# Editing a minibinder against a DUF3368 domain-containing protein

The target was a DUF3368 domain-containing protein from Phaeodactylibacter sp.

Target sequence: MSEIIIADTSCLILLEKINFLNILEILFSKVAVTPEVSEEFGYTLPDYIEVSPAKNSISYMIIDAKLGKGESSAIQLAIENPGCLLIIDELKGRKLAESLDIRITGALGRFIEAKLRGHIKSIKPILLKVKETDFRISEELELKALKLAKEKK

Starting binder sequence: DAEYLFRSMRIVDKNPELKAEMAARLQKVIDEFDALDIDEDDEDEVMRFKDAKMEAMLEAFRQFLEENQ

Nothing was tested at the bench; all structures and effects on binding were computational predictions.

## F33Y

The binder's F33, in helix 2, had no steady contact with the target. The sequence containing F33Y was predicted to bind about as tightly as the start. Y33 also stayed clear of the target, so its added hydroxyl presumably had no partner there. The edit was not kept.

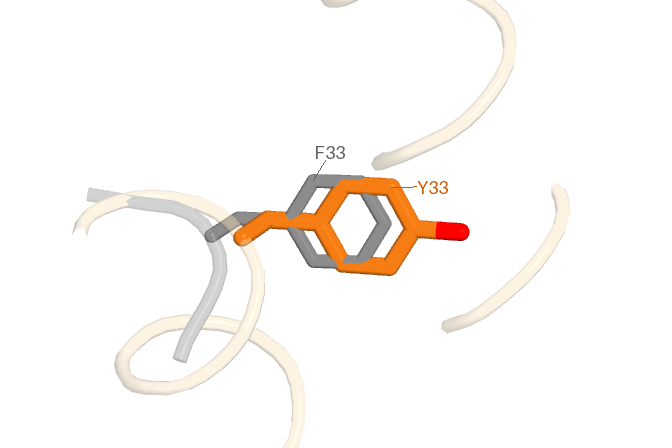
Close-up of F33Y, with the old side chain gray and the new one orange; target residues, blue in these close-ups, are too distant to appear. Each close-up shows one of several predicted models, with close polar atoms joined by dashes; some don't hold up in repeat predictions, and the text doesn't count them.

## M22I

The binder's M22, in helix 2, rested against target I58. Note: M22I was expected to leave the complex about as stable as before. I22 met the same residue, suggesting that a flexible or a branched hydrophobic side chain could cover it. The starting sequence remained the best design so far.

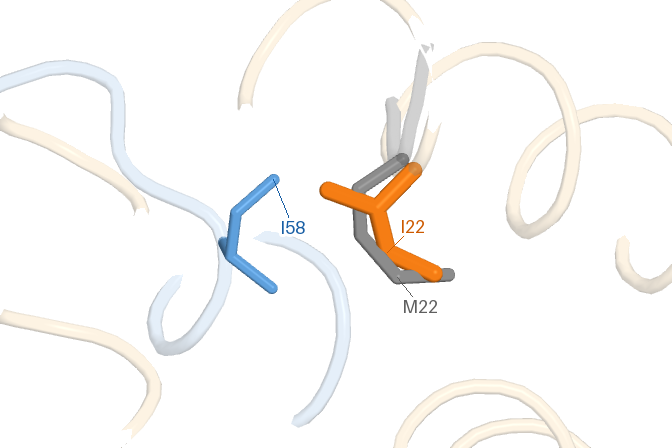
M22I beside target I58.

## F6M, V12M and K19D

In binder helix 1, F6 lay against target S59, I63 and L100, and V12 grazed target I58. In helix 2, K19 touched I58 and hydrogen-bonded to the backbone of target N56. Our model suggested that these edits greatly hindered recognition of the target.

M12 gained a firmer contact with I58, but M6 only brushed L100 and D19 only brushed I58. Binder M9 also lost target I58 and I62. Removing the broad aromatic ring at position 6 may have loosened helix 1, although no edit was isolated. None was kept.

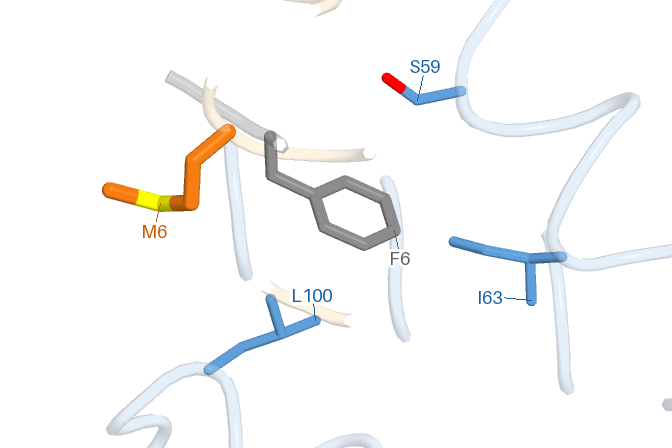
F6M with target S59, I63 and L100.

## F6M, D13T and K50M

Binder F6 covered target S59, I63 and L100. D13, also in helix 1, touched target S57 and I58 and hydrogen-bonded to the I58 backbone. K50, in helix 3, lay along target K66, near the like charge of target K92. The sequence containing these edits was predicted to bind far more loosely and was discarded.

The model could not place this variant reliably, so its contacts were unknown. Any relief of charge repulsion was perhaps outweighed by removing the ring and the hydrogen-bonding carboxylate together.

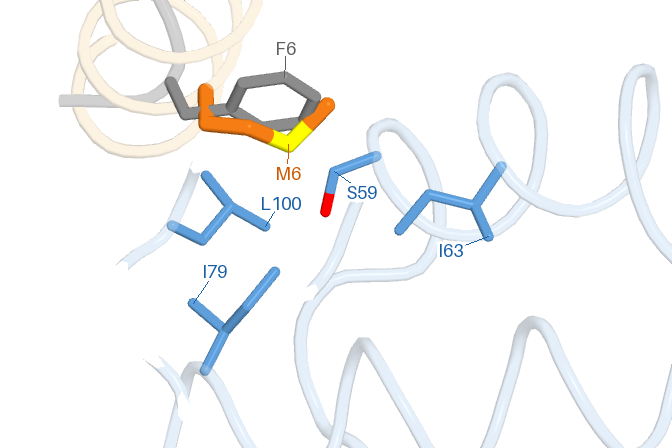
F6M with target S59, I63, I79 and L100.

## A2L

The binder's A2, at the start of helix 1, only skimmed target S99. Note: A2L was expected to strengthen the complex. L2 reached target L100, and the longer side chain probably buried hydrophobic surface that alanine had left exposed. This variant became the best design so far.

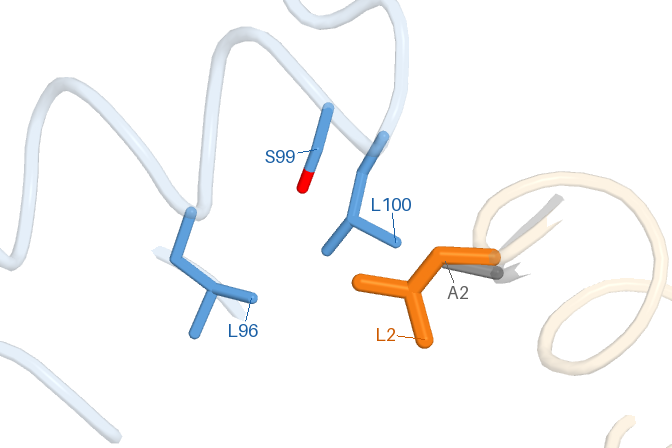
A2L near target L96, S99 and L100.

## M54K

The binder's M54, in helix 3, sat against target I62, K66 and L96. Our model suggested that M54K severely hindered recognition, and no dependable binding arrangement emerged. Lysine resembles methionine in length, but here it would likely have pressed a positive charge against hydrophobic residues and beside another lysine. M54 was retained.

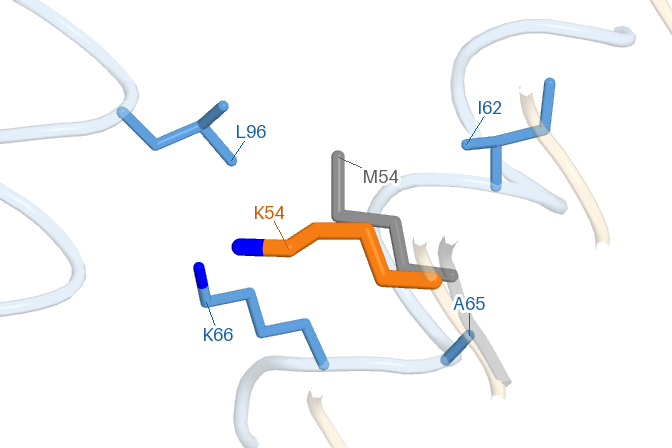
M54K, overlaid on the earlier design's pose, with target I62, A65, K66 and L96.

## F6I, K53I and M54W

In the best design so far, binder F6 touched target S59, I63, I79 and L100. In helix 3, K53 met target A65, and M54 met target I62, K66 and L96. The sequence containing these edits was predicted to bind much less tightly.

W54 kept methionine's partners and added target I63, while binder M57 gained A65. However, I6 held only L100, and I53 scarcely reached A65. The shorter isoleucines may have left gaps, or tryptophan may have been too bulky. The edits were dropped.

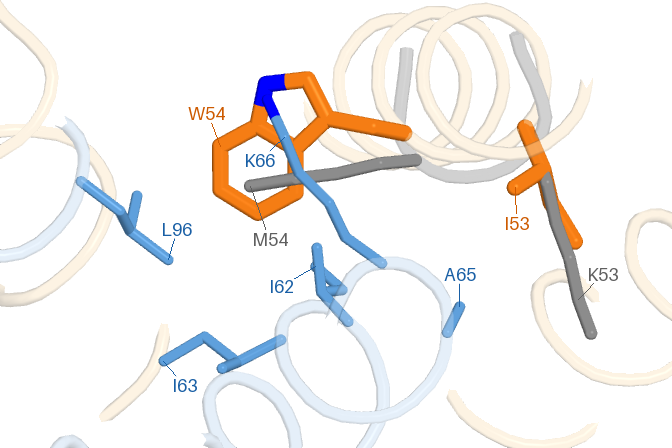
M54W and K53I with target I62, I63, A65, K66 and L96.

## E3L, M47D and M54F

Binder E3, in helix 1, touched target L100 and D101, placing its negative charge near that of D101. In helix 3, M47 grazed target K92, and M54 lay against target I62, K66 and L96. Note: this combination was expected to strengthen the complex.

L3 kept the contacts with L100 and D101 without the charge clash, and D47 formed a salt bridge with K92. F54 stayed on I62 and K66 but lost L96, and binder F6 lost target I79. Better charge matching was a plausible explanation, though no edit could be credited individually. All were carried forward with A2L as the best design so far.

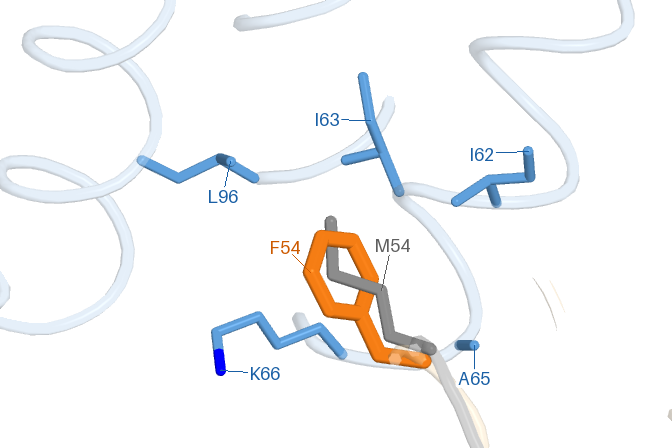
M54F with target I62, I63, A65, K66 and L96.

## L2R, L3Y and L26F

Binder L2 and L3 both rested on target L100, with L3 also touching target D101. L26, in helix 2, met target I58, M61 and I62. Our model suggested that these edits hindered recognition.

R2 only skimmed target L96, S99 and L100, and Y3 kept just D101. F26 retained leucine's partners, but contacts shifted nearby: binder D13 and K19 stopped packing against target I58, while binder V12 gained it. Uncovering L100 or crowding by the larger ring could have been responsible. The leucines stayed.

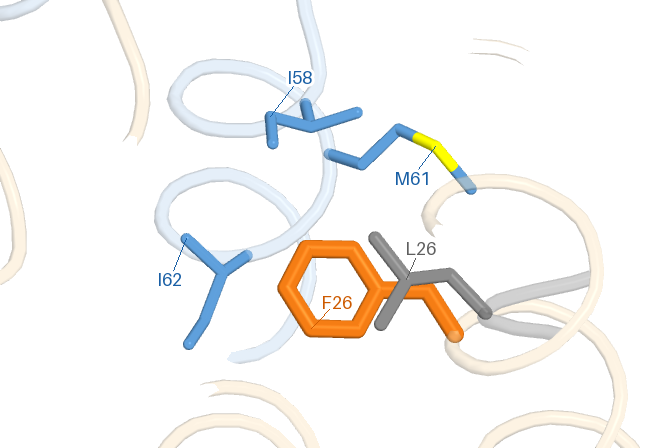
L26F with target I58, M61 and I62.

## R10A

The binder's R10, in helix 1, made no lasting contact with the target. The sequence containing R10A was predicted to bind with essentially unchanged tightness. A10 made no contact either, so the arginine apparently contributed little. The edit was not adopted.

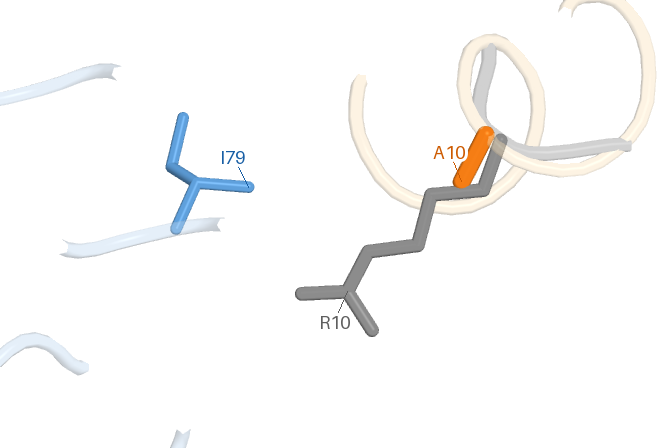
R10A with target I79.

## K19I, F54S and L58I

Binder K19 touched target I58 and hydrogen-bonded to the target N56 backbone. In helix 3, F54 covered target I62 and K66, and L58 also met I62. Note: these edits were expected to weaken the complex substantially.

I19 hardly reached target I58. S54 touched target A65 and K66 but not I62, which the binder's new I58 still contacted. Binder F6 and F61 gained I62, while M9 lost it. Replacing a large hydrophobic ring with small, polar serine plausibly left a gap, although the other edits may have contributed. The variant was set aside.

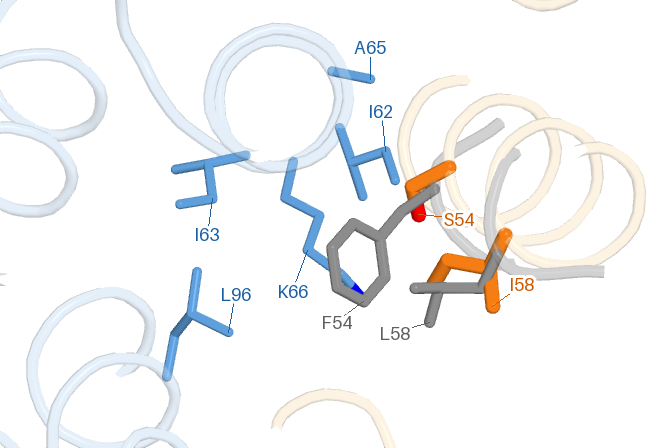
F54S and L58I with target I62, I63, A65, K66 and L96.

## Q27I

The binder's Q27, in helix 2, just brushed target M61. Our model suggested that Q27I had little effect on recognition. I27 came no more firmly against M61, so the added hydrophobicity probably buried little surface. Q27 stayed.

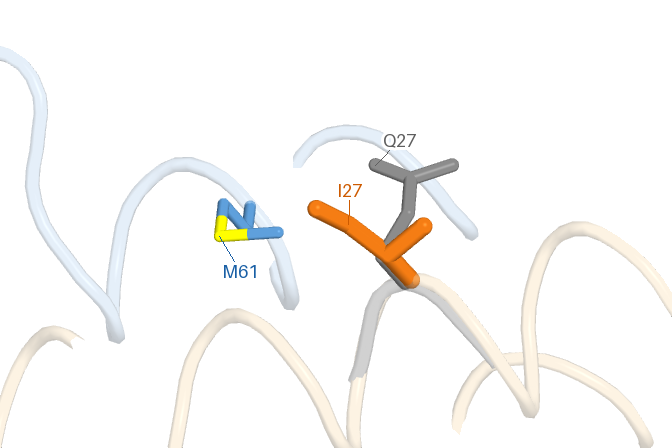
Q27I near target M61.

## D13Y, K19N and L58K

Binder D13 touched target S57 and I58 and hydrogen-bonded to the I58 backbone. K19 touched target I58 and bonded to the N56 backbone, while binder L58 lay against target I62. The sequence containing these edits was predicted to bind far more loosely.

Y13 made new hydrogen bonds to target N56 and S59 but left I58. N19 kept target I58 without the backbone bond. K58 only grazed I62, which binder M9 also lost. The new bonds may not have offset putting a charge beside a hydrophobic patch and removing aspartate's backbone bond. None of the edits was kept.

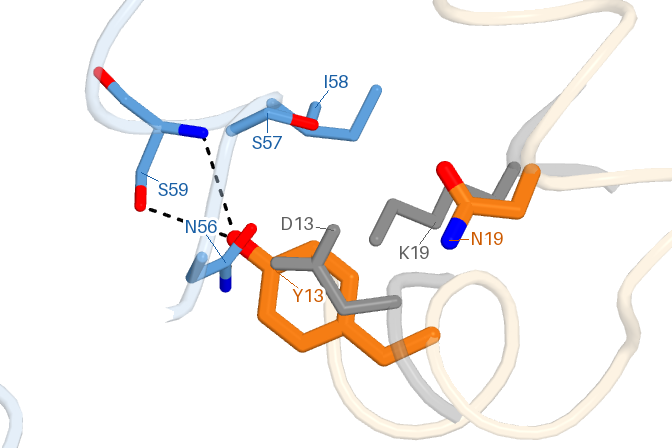
D13Y and K19N with target N56, S57, I58 and S59.

## M57V

The binder's M57, in helix 3, spanned target M61 and I62. Note: M57V was expected to weaken the complex sharply.

V57 reached only I62, and binder L26 lost target I58 and M61, although binder F6 and F61 gained I62. Valine was probably too short to cover M61 and support the neighboring packing, and its branched shape also suits helices less well. M57 was retained.

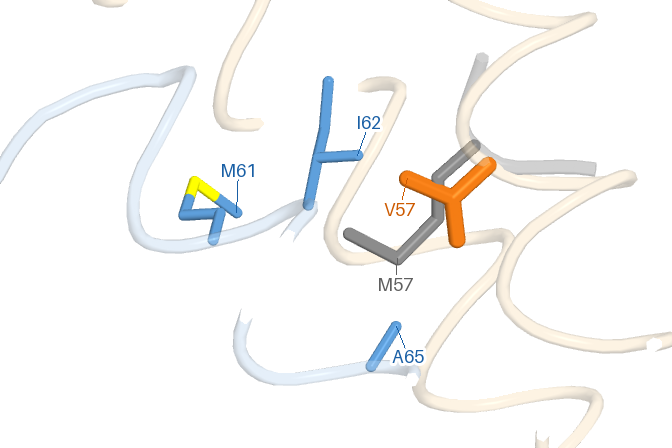
M57V with target M61, I62 and A65.

## K19Y

Binder K19 lay on target I58 and hydrogen-bonded to the target N56 backbone. Our model suggested that K19Y left recognition roughly unaffected.

Y19 gave up that bond and rested on target S57 and I58. Binder V12 gained I58 as D13 stopped packing against it. The hydrogen bond thus seemed replaceable, at least by a large side chain that still covered I58. The best design so far was unchanged.

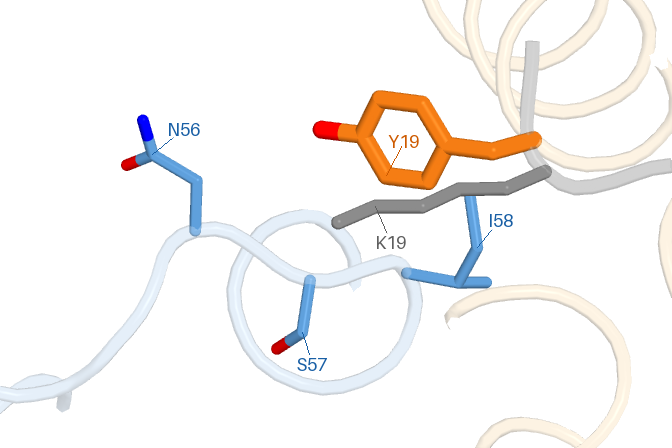
K19Y with target N56, S57 and I58.

## F6Y, R7E and D47N

Binder F6 met target S59, I63 and L100, and neighboring R7 grazed target D101. D47 formed the salt bridge with target K92. The sequence containing these edits was predicted to bind more loosely.

Y6 traded I63 for target I79, E7 had no steady contact, and neutral N47 only brushed K92. The lost salt bridge, a hydroxyl in hydrophobic surroundings or added negative charge near D101 could each have mattered. The edits were discarded.

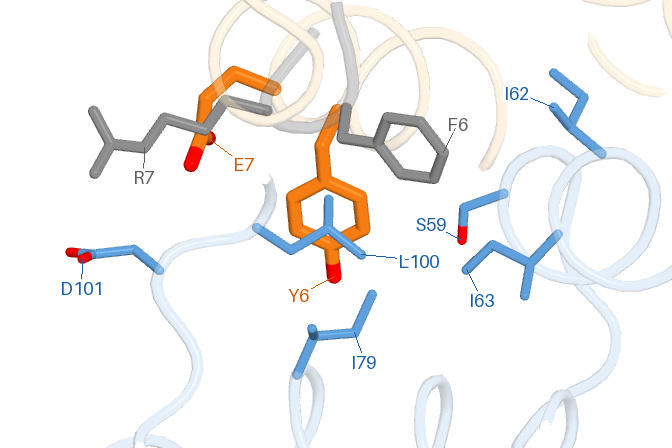
F6Y and R7E with target S59, I62, I63, I79, L100 and D101.

## R10A, I38V and F49N

Binder R10 in helix 1, I38 in a loop and F49 in helix 3 all lacked steady target contacts. Note: these edits were expected to leave the complex about as stable as before. The replacements also stayed off the target, which likely explained the tolerance. They were not carried forward.

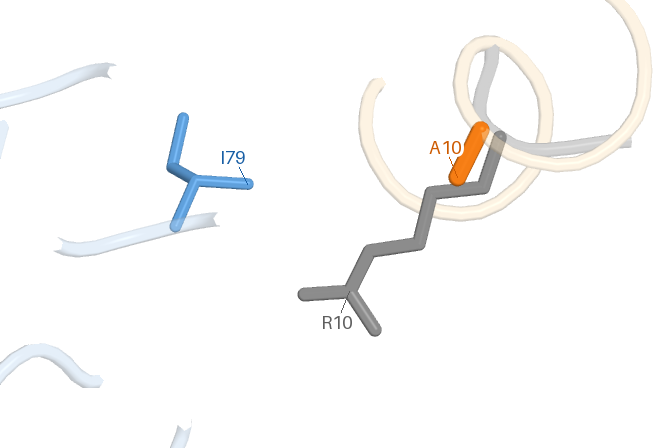
R10A with target I79.

## The final design and what the target wants

The best design overall carried A2L, E3L, M47D and M54F. It was predicted to bind far better than the start, with a confidently modelled interface.

Final binder sequence: DLLYLFRSMRIVDKNPELKAEMAARLQKVIDEFDALDIDEDDEDEVDRFKDAKFEAMLEAFRQFLEENQ

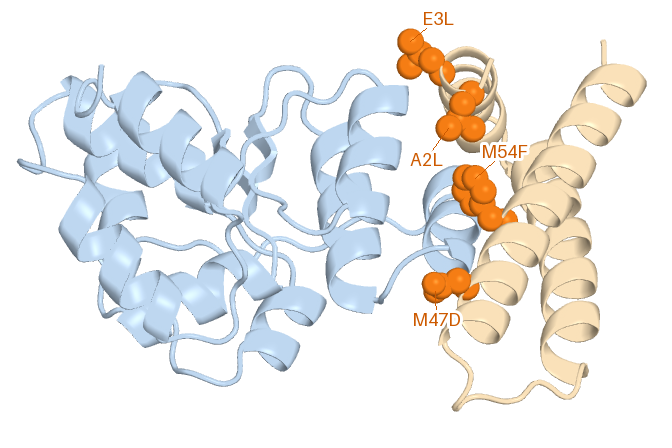
The final complex, with the target pale blue, the binder pale orange and side chains that differ from the start as orange spheres.

The predictions favored hydrophobic coverage of the target helix bearing I58, M61, I62 and I63, supplied by binder F6, M9, M22, L26, F54, M57, L58 and F61. Single edits argued most clearly for a long side chain at binder position 57 and against lysine at 54, where methionine and phenylalanine both fitted. Every variant replacing F6 or L58 fared worse, though always with other edits present. Leucine at binder position 2 extended the coverage to target L100, which L3 also touched.

Around this patch, the favored design matched the target's polar groups. Binder D47 and D51 paired with target K92 and K66, D13 bonded to the target I58 backbone, and position 3 no longer put an acid beside target D101. Binder position 19 accepted lysine or tyrosine, and position 22 accepted methionine or isoleucine.

The predictions argued against shortening the central hydrophobic side chains or putting charges among them, and they showed little to gain from the edits tried at binder positions that hardly reached the target or missed it, such as 10, 27 and 33, unless the new side chain made a real contact, as L2 did.